# Varying an antibody Fv against a condensation domain-containing protein

Our target is a condensation domain-containing protein from Actinomycetes: MRVWSIDQAPRSTLYGAPVEATILLEDTDDLDRADLPLVAEVLGRIDHYLETALHFVREAVAADPALFGLTEAKSQPYLRLPAADFPLDSPQLNFYLDEWHLHFAEGRLPICDPYGLAVVFDGQQPLRVEDLSDATPIDPDTTEIPGRQNS

Our starting Fv, numbered sequentially along each chain, is: VH: QVQLQQSGPRLVRPSQTLSLTCAISGDSIGSRGDALSWIRQSPSRGLEWLGRTYYTPLWDDDYAVSVKSRITVNPDTSRNQFTLQLNSVTPEDTALYYCARADREVGGSPSVLDYWGQGTLVTVSS VL: QSALTQPASVSGSPGQSITISCTGTSSDVTYRNFVSWYQQHPDKAPKVLLYEVSKRPSGVSSRFSGSKSGNTASLTISGLQAEDQADYHCSSKASNYTLVFGGGTKLTVL

In silico complex, binder last:
Amino acid sequence: MRVWSIDQAPRSTLYGAPVEATILLEDTDDLDRADLPLVAEVLGRIDHYLETALHFVREAVAADPALFGLTEAKSQPYLRLPAADFPLDSPQLNFYLDEWHLHFAEGRLPICDPYGLAVVFDGQQPLRVEDLSDATPIDPDTTEIPGRQNS
Amino acid sequence: QVQLQQSGPRLVRPSQTLSLTCAISGDSIGSRGDALSWIRQSPSRGLEWLGRTYYTPLWDDDYAVSVKSRITVNPDTSRNQFTLQLNSVTPEDTALYYCARADREVGGSPSVLDYWGQGTLVTVSS
Amino acid sequence: QSALTQPASVSGSPGQSITISCTGTSSDVTYRNFVSWYQQHPDKAPKVLLYEVSKRPSGVSSRFSGSKSGNTASLTISGLQAEDQADYHCSSKASNYTLVFGGGTKLTVL
């Protein structure tokens, strides 16, 4: 797995914070294999994709709270929130060759322990929520993108 | 410049409630992702995270198992402060108490304690 | 959750490199990138030194670096200076939204 960090994280108005982005390529070190136009689209519209992911998770919780570790009764306070206020936090973007993940590293849903949860996207469309409880940690020192900072 | 200023009594009798206040200046509390925490320190236990209240835009509380039955952390957005209440104290609760706040700019994690109060040494004794 | 274990003390001479370890269970360190390090000078509140294992806040010297391997996170201080004499604390997530601290390490600069 080769890992590239995007040097200038886009700022989310929704979260009031930068959103870090990472490109992760299996079995290649050729960054040209990545869908860079899609990366640029997502980074340029970060609040749109954050809100899309939050709406997607809220609808999934409403449909089957048990999959998220909630009883129907315990889900109701969260479902009364506006979707943009759904209790997922610390968003990060992980771009792979064939899909990308909007990873909320923190969240108030039981499924979020210990690694948060991810919304898997194909292009601009969310496909599913990923349970990360079995995930293998990513090695943060695999590769750096040259010339990405002012120092 | 965000600053955290603590106040509260320095001597508390066993079985009473310890109450401390942390006032914040330089920024308002109650924005999404605010994490407002209490930590204590003693020679025998070192730093011990006690709990926090966290805004998502519901204030939700997370407490360490060791104190969960006795602790409450309350935000007060109108006064821009938050409090610790620890019930039924014993001499083992004698410690230097700190409040702390996360800075979302430091990587977006509410688990990083970026701003700390000055500390309040609380003695629990007859 | 299990406490994080740190050595009680370490020492070094000016200019040397030293490493402080922080060991926990796999759920505390191996599968969580939420390890932080705090520096605490006498009679002062702790100050965040590193977060997410190896990231430095603005204003923290590049002499401070972090890593993890297996169940152990490490803080390395290169080019040791007199002002580095302090207590050092690690922390990690113990569960969703809860934290634990290590026992702390006193660094002496000889």

All structures here are computer models, and all effects on binding are predicted from them rather than measured.

## VH Glu105Ser

We begin with VH Glu105Ser, and predicted binding is improved. This CDR-H3 glutamate forms a salt bridge with target Arg11, whereas serine only grazes target Arg11 and Pro18. The contacts offer no clear reason for the gain. This mutant becomes our template, the best design so far.

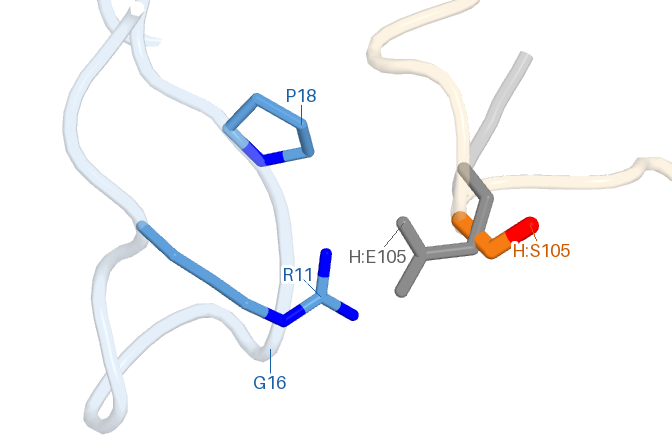
VH Glu105Ser near target Arg11 and Pro18, with the old side chain gray, the new one orange and target residues blue. Each close-up shows one of several predicted models, with close polar atoms joined by dashes; the text follows the consensus of the predictions, so the two can differ.

## VH Asp60Glu + Val106Ser

With VH Asp60Glu + Val106Ser, the modelled interaction gets stronger. In CDR-H2, Asp60 forms a salt bridge with target Arg108. Glu60 keeps only the packing there, but hydrogen-bonds to target Tyr78, which VH Leu58 now also meets. Residue 106 brushes target Pro18 either way. Glutamate's longer reach may help, though we cannot separate the changes. We keep both.

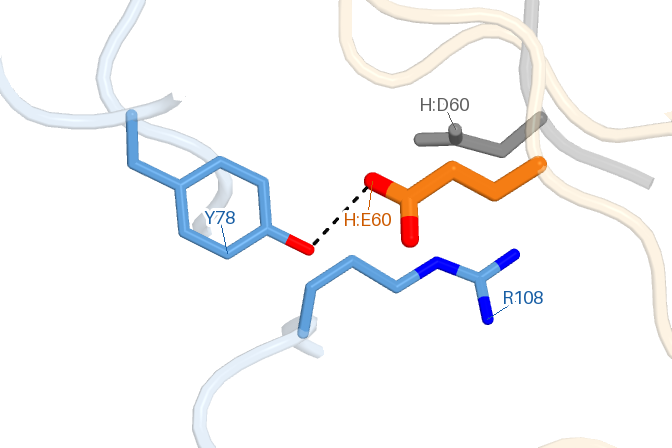
VH Asp60Glu with target Tyr78 and Arg108.

## VH Arg32Asn

VH Arg32Asn is predicted to destabilize the complex greatly. This CDR-H1 arginine hydrogen-bonds to target Tyr15 and the target backbone at Ala84, Phe86 and Leu88, and pairs with target Asp85. A short, neutral asparagine probably cannot span that network, though the mutant cannot be placed reliably. The template stays.

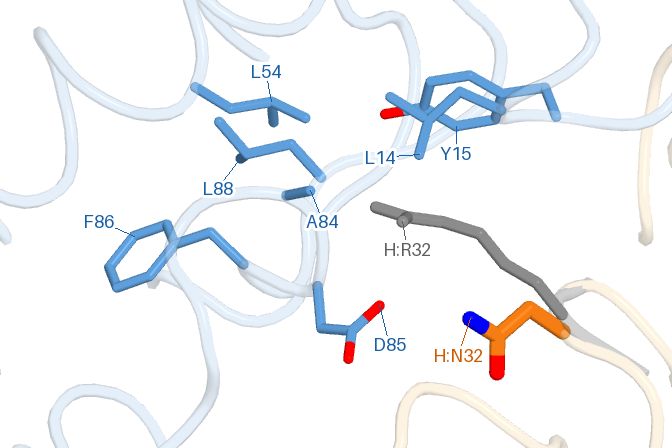
VH Arg32Asn laid onto the template's pose, near target Tyr15, Ala84, Asp85, Phe86 and Leu88.

## VH Arg32Gly + Leu58Ile

For VH Arg32Gly + Leu58Ile, predicted binding is reduced. Glycine gives up the arginine's network, and isoleucine loses the leucine's hold on target Pro77, Tyr78 and Leu81. The Fv shifts and finds other contacts, including a backbone hydrogen bond from VH Gly108 to target Ser90, which may soften the loss. Either change could be responsible, and we keep neither.

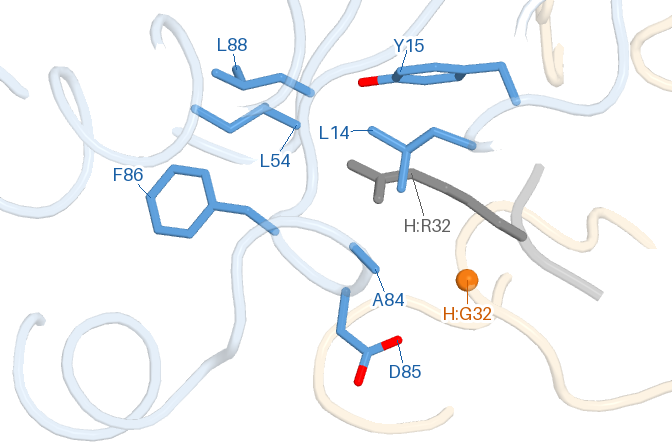
VH Arg32Gly beside target Tyr15, Asp85 and Leu88.

## VH Thr56Phe

VH Thr56Phe is predicted to stabilize the complex. The CDR-H2 threonine hardly reaches the target, while phenylalanine lies against the target loop at Pro87, Leu88 and Asp89. That added packing plausibly outweighs some contacts lost by VL Asn96 and Tyr97. Phe56 enters the template.

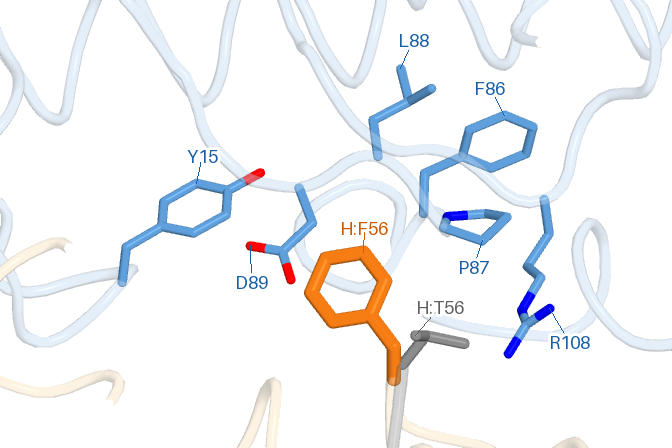
VH Thr56Phe with target Pro87, Leu88 and Asp89.

## VH Phe56Asn + VL Thr30Lys

Next comes VH Phe56Asn + VL Thr30Lys, and the modelled interaction gets much weaker. Asparagine merely skims the loop that the ring covered. In CDR-L1, lysine loses threonine's faint contact with target Tyr115 and Pro137. The Fv moves, and VH Arg32 loses its hydrogen bond to target Tyr15. Both changes may contribute, and the template stands.

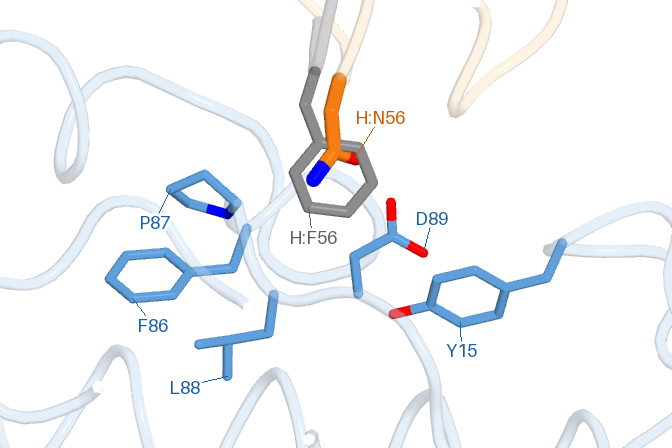
VH Phe56Asn beside target Pro87, Leu88 and Asp89.

## VH Phe56Tyr + VL Tyr97Asp

With VH Phe56Tyr + VL Tyr97Asp, predicted binding is sharply reduced. Tyr56 rests on target Pro87 and Arg108, letting go of Leu88 and Asp89. In CDR-L3, Asp97 trades a hydrogen bond to the backbone of target Gly107 for a salt bridge with Arg108. The Fv repositions, and VH Glu60 stops packing against that arginine. Perhaps another acid is poorly accommodated there, but neither change is isolated. We drop both.

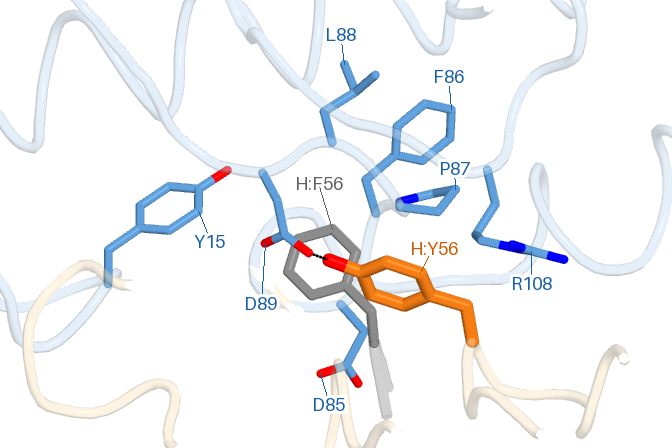
VH Phe56Tyr near target Pro87, Asp89 and Arg108.

## VH Ser106Val + VL Lys93Leu

VH Ser106Val + VL Lys93Leu is predicted to destabilize the complex severely. Valine loses only a glancing contact with target Pro18, while leucine removes the CDR-L3 salt bridge to target Glu106. The missing charge pair is the likelier cause, though that is an inference. The template keeps serine and lysine.

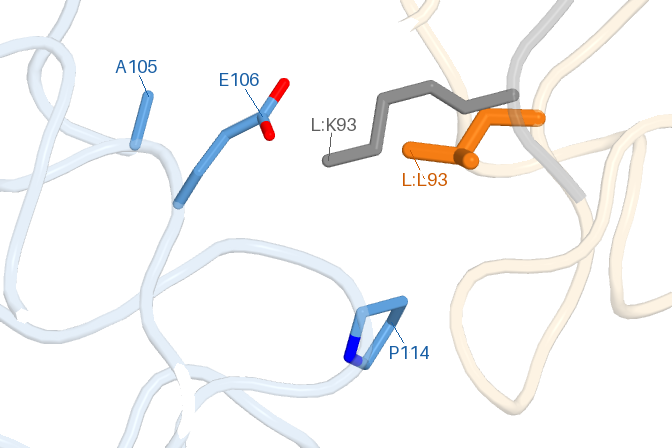
VL Lys93Leu with target Ala105, Glu106 and Pro114.

## VH Phe56Thr + VL Arg32Met

Now take VH Phe56Thr + VL Arg32Met: the modelled interaction gets stronger. The restored threonine packs only against target Pro87. Methionine abandons the arginine's salt bridge to target Asp113 and its contact with Pro114. Yet its CDR-L1 neighbours gain: Thr30 meets target Tyr115, Asn33 hydrogen-bonds to it, and Phe34 settles on target Pro114. A better fit of this loop may repay the losses. Both changes go forward, with neither credited alone.

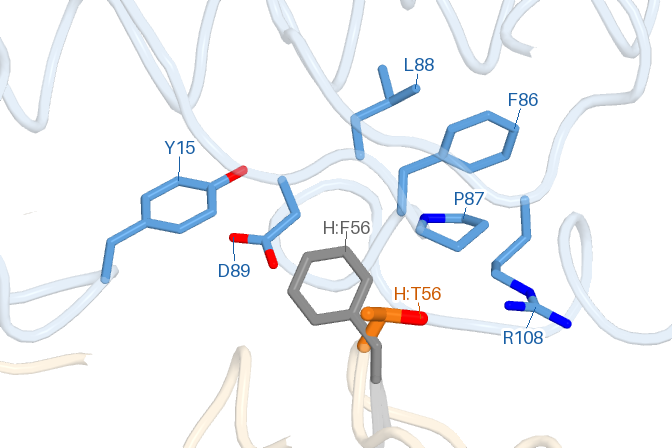
VH Phe56Thr near target Pro87, Leu88 and Asp89.

## VL Thr30Lys

When VL Thr30Lys comes alone, predicted binding is reduced. Threonine now sits against target Tyr115, and the long, charged lysine finds no lasting partner. Across the interface, VH Leu58 and Glu60 also lose target Tyr78. A compact side chain seems to suit this spot, so threonine stays.

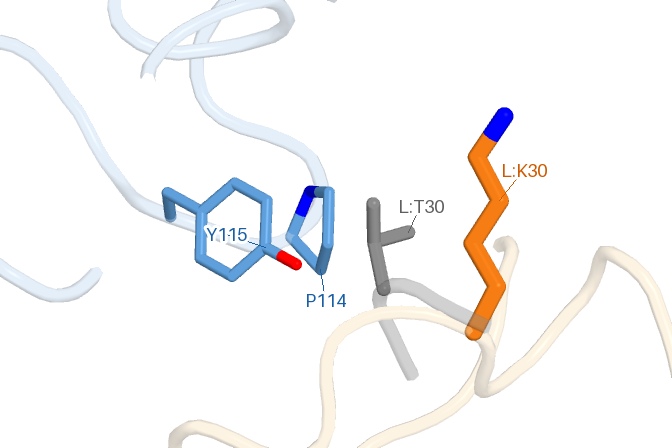
VL Thr30Lys beside target Pro114 and Tyr115.

## VL Tyr97Phe

VL Tyr97Phe is predicted to stabilize the complex. In this template, tyrosine hydrogen-bonds to the target backbone at Gly107, Arg108 and Leu109. Phenylalanine loses those bonds but keeps its ring against Arg108. Possibly the bonds do not repay the cost of stripping water from the hydroxyl. We adopt Phe97.

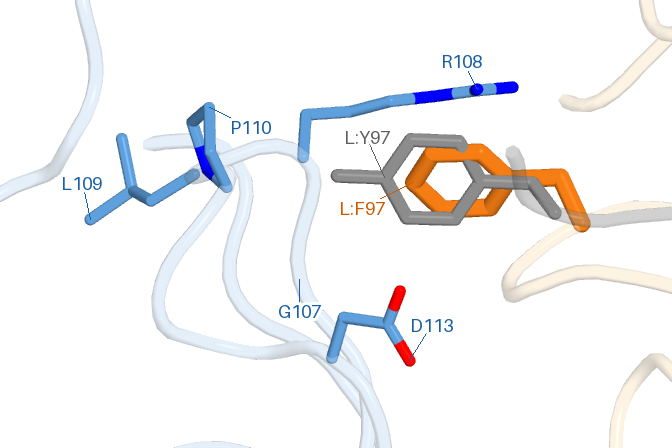
VL Tyr97Phe with target Gly107, Arg108 and Leu109.

## VL Asn33Lys + Phe34Trp

VL Asn33Lys + Phe34Trp leaves predicted binding essentially unchanged. Lysine replaces a hydrogen bond to target Tyr115 with packing and loses target Pro137. Phenylalanine rests on target Pro114 and Tyr115, whereas tryptophan makes only light contacts. Why these losses cost so little is unclear. We retain the template.

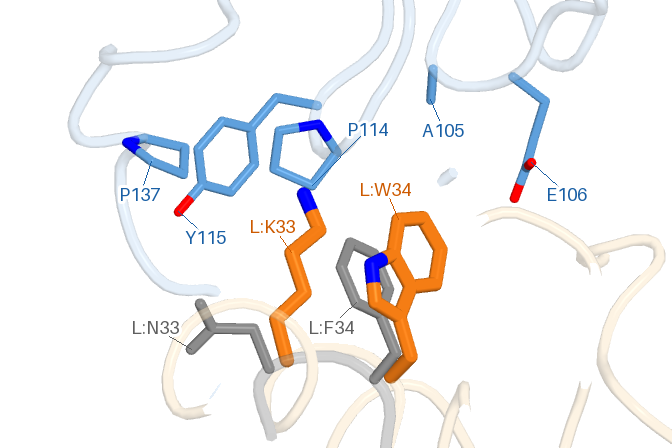
VL Asn33Lys + Phe34Trp near target Pro114, Tyr115 and Pro137.

## VH Pro110Asn

With VH Pro110Asn, the modelled interaction gets far weaker. This CDR-H3 proline presses against target Glu106, which asparagine scarcely reaches. VH Arg104 also loses its salt bridge to target Asp89, although VH Arg32 gains one. Proline's rigidity may hold the loop in shape, and we keep it.

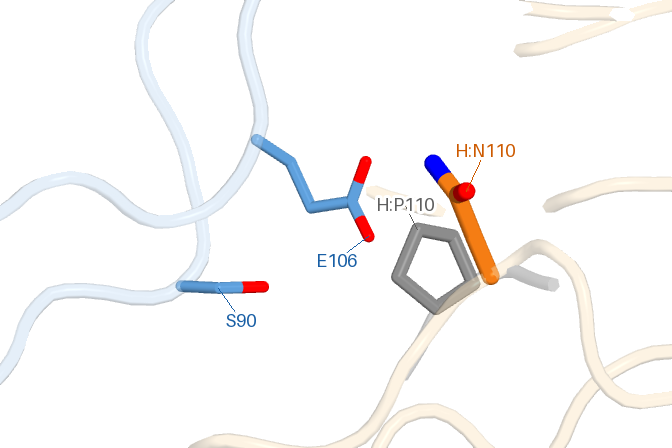
VH Pro110Asn with target Ser90 and Glu106.

## VH Tyr54Trp

For VH Tyr54Trp, predicted binding is about the same. The CDR-H2 tyrosine hydrogen-bonds to target Asp89 and leans on Arg108. Tryptophan loses the bond but spreads over target Glu106, Gly107 and Arg108, apparently an even trade. The template keeps tyrosine.

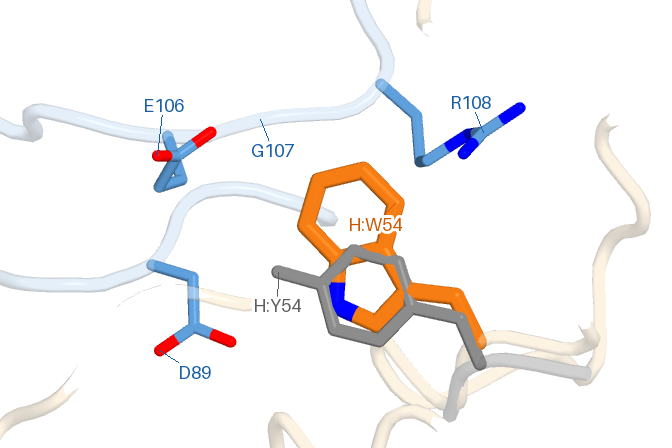
VH Tyr54Trp among target Asp89, Glu106, Gly107 and Arg108.

## What this target wants from a binder

Our best design carries VH Asp60Glu + Glu105Ser + Val106Ser and VL Arg32Met + Tyr97Phe. Its interface is confidently modelled, and predicted binding is greatly improved over the start.

Here is its sequence: VH: QVQLQQSGPRLVRPSQTLSLTCAISGDSIGSRGDALSWIRQSPSRGLEWLGRTYYTPLWEDDYAVSVKSRITVNPDTSRNQFTLQLNSVTPEDTALYYCARADRSSGGSPSVLDYWGQGTLVTVSS VL: QSALTQPASVSGSPGQSITISCTGTSSDVTYMNFVSWYQQHPDKAPKVLLYEVSKRPSGVSSRFSGSKSGNTASLTISGLQAEDQADYHCSSKASNFTLVFGGGTKLTVL

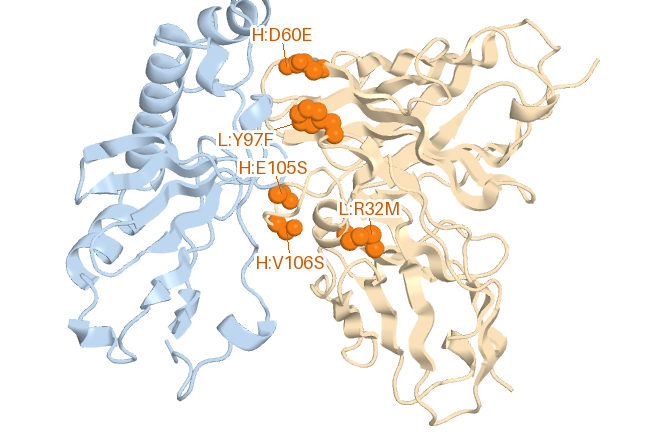
The final complex, with the target pale blue, the Fv pale orange and side chains that differ from the start as orange spheres.

The predictions favor arginine at VH 32 to grip target Tyr15 and the backbone around Phe86. Around target Glu106, they favor proline at VH 110 and probably lysine at VL 93. Target Arg108 is enclosed by acids at VH 60 and 62 and rings at VH 54 and VL 97. Tyrosine or tryptophan serves at VH 54, while phenylalanine is preferred at VL 97.

Near target Tyr115, VL 30 does better as threonine than lysine, and near target Arg11, VH 105 does better as serine than glutamate. Paired changes suggest VH Leu58 and Glu60 against the helix bearing target Tyr78, and methionine at VL 32. At VH 56, phenylalanine helps on its own, though the best combination has threonine.

The predictions argue against shortening VH Arg32 or replacing VH Pro110 with asparagine and, less certainly, against neutralizing VL Lys93, placing an acid at VL 97, or using asparagine or tyrosine at VH 56. They also favor judging each salt bridge in context, since those to target Arg11 and Asp113 are given up as predicted binding improves.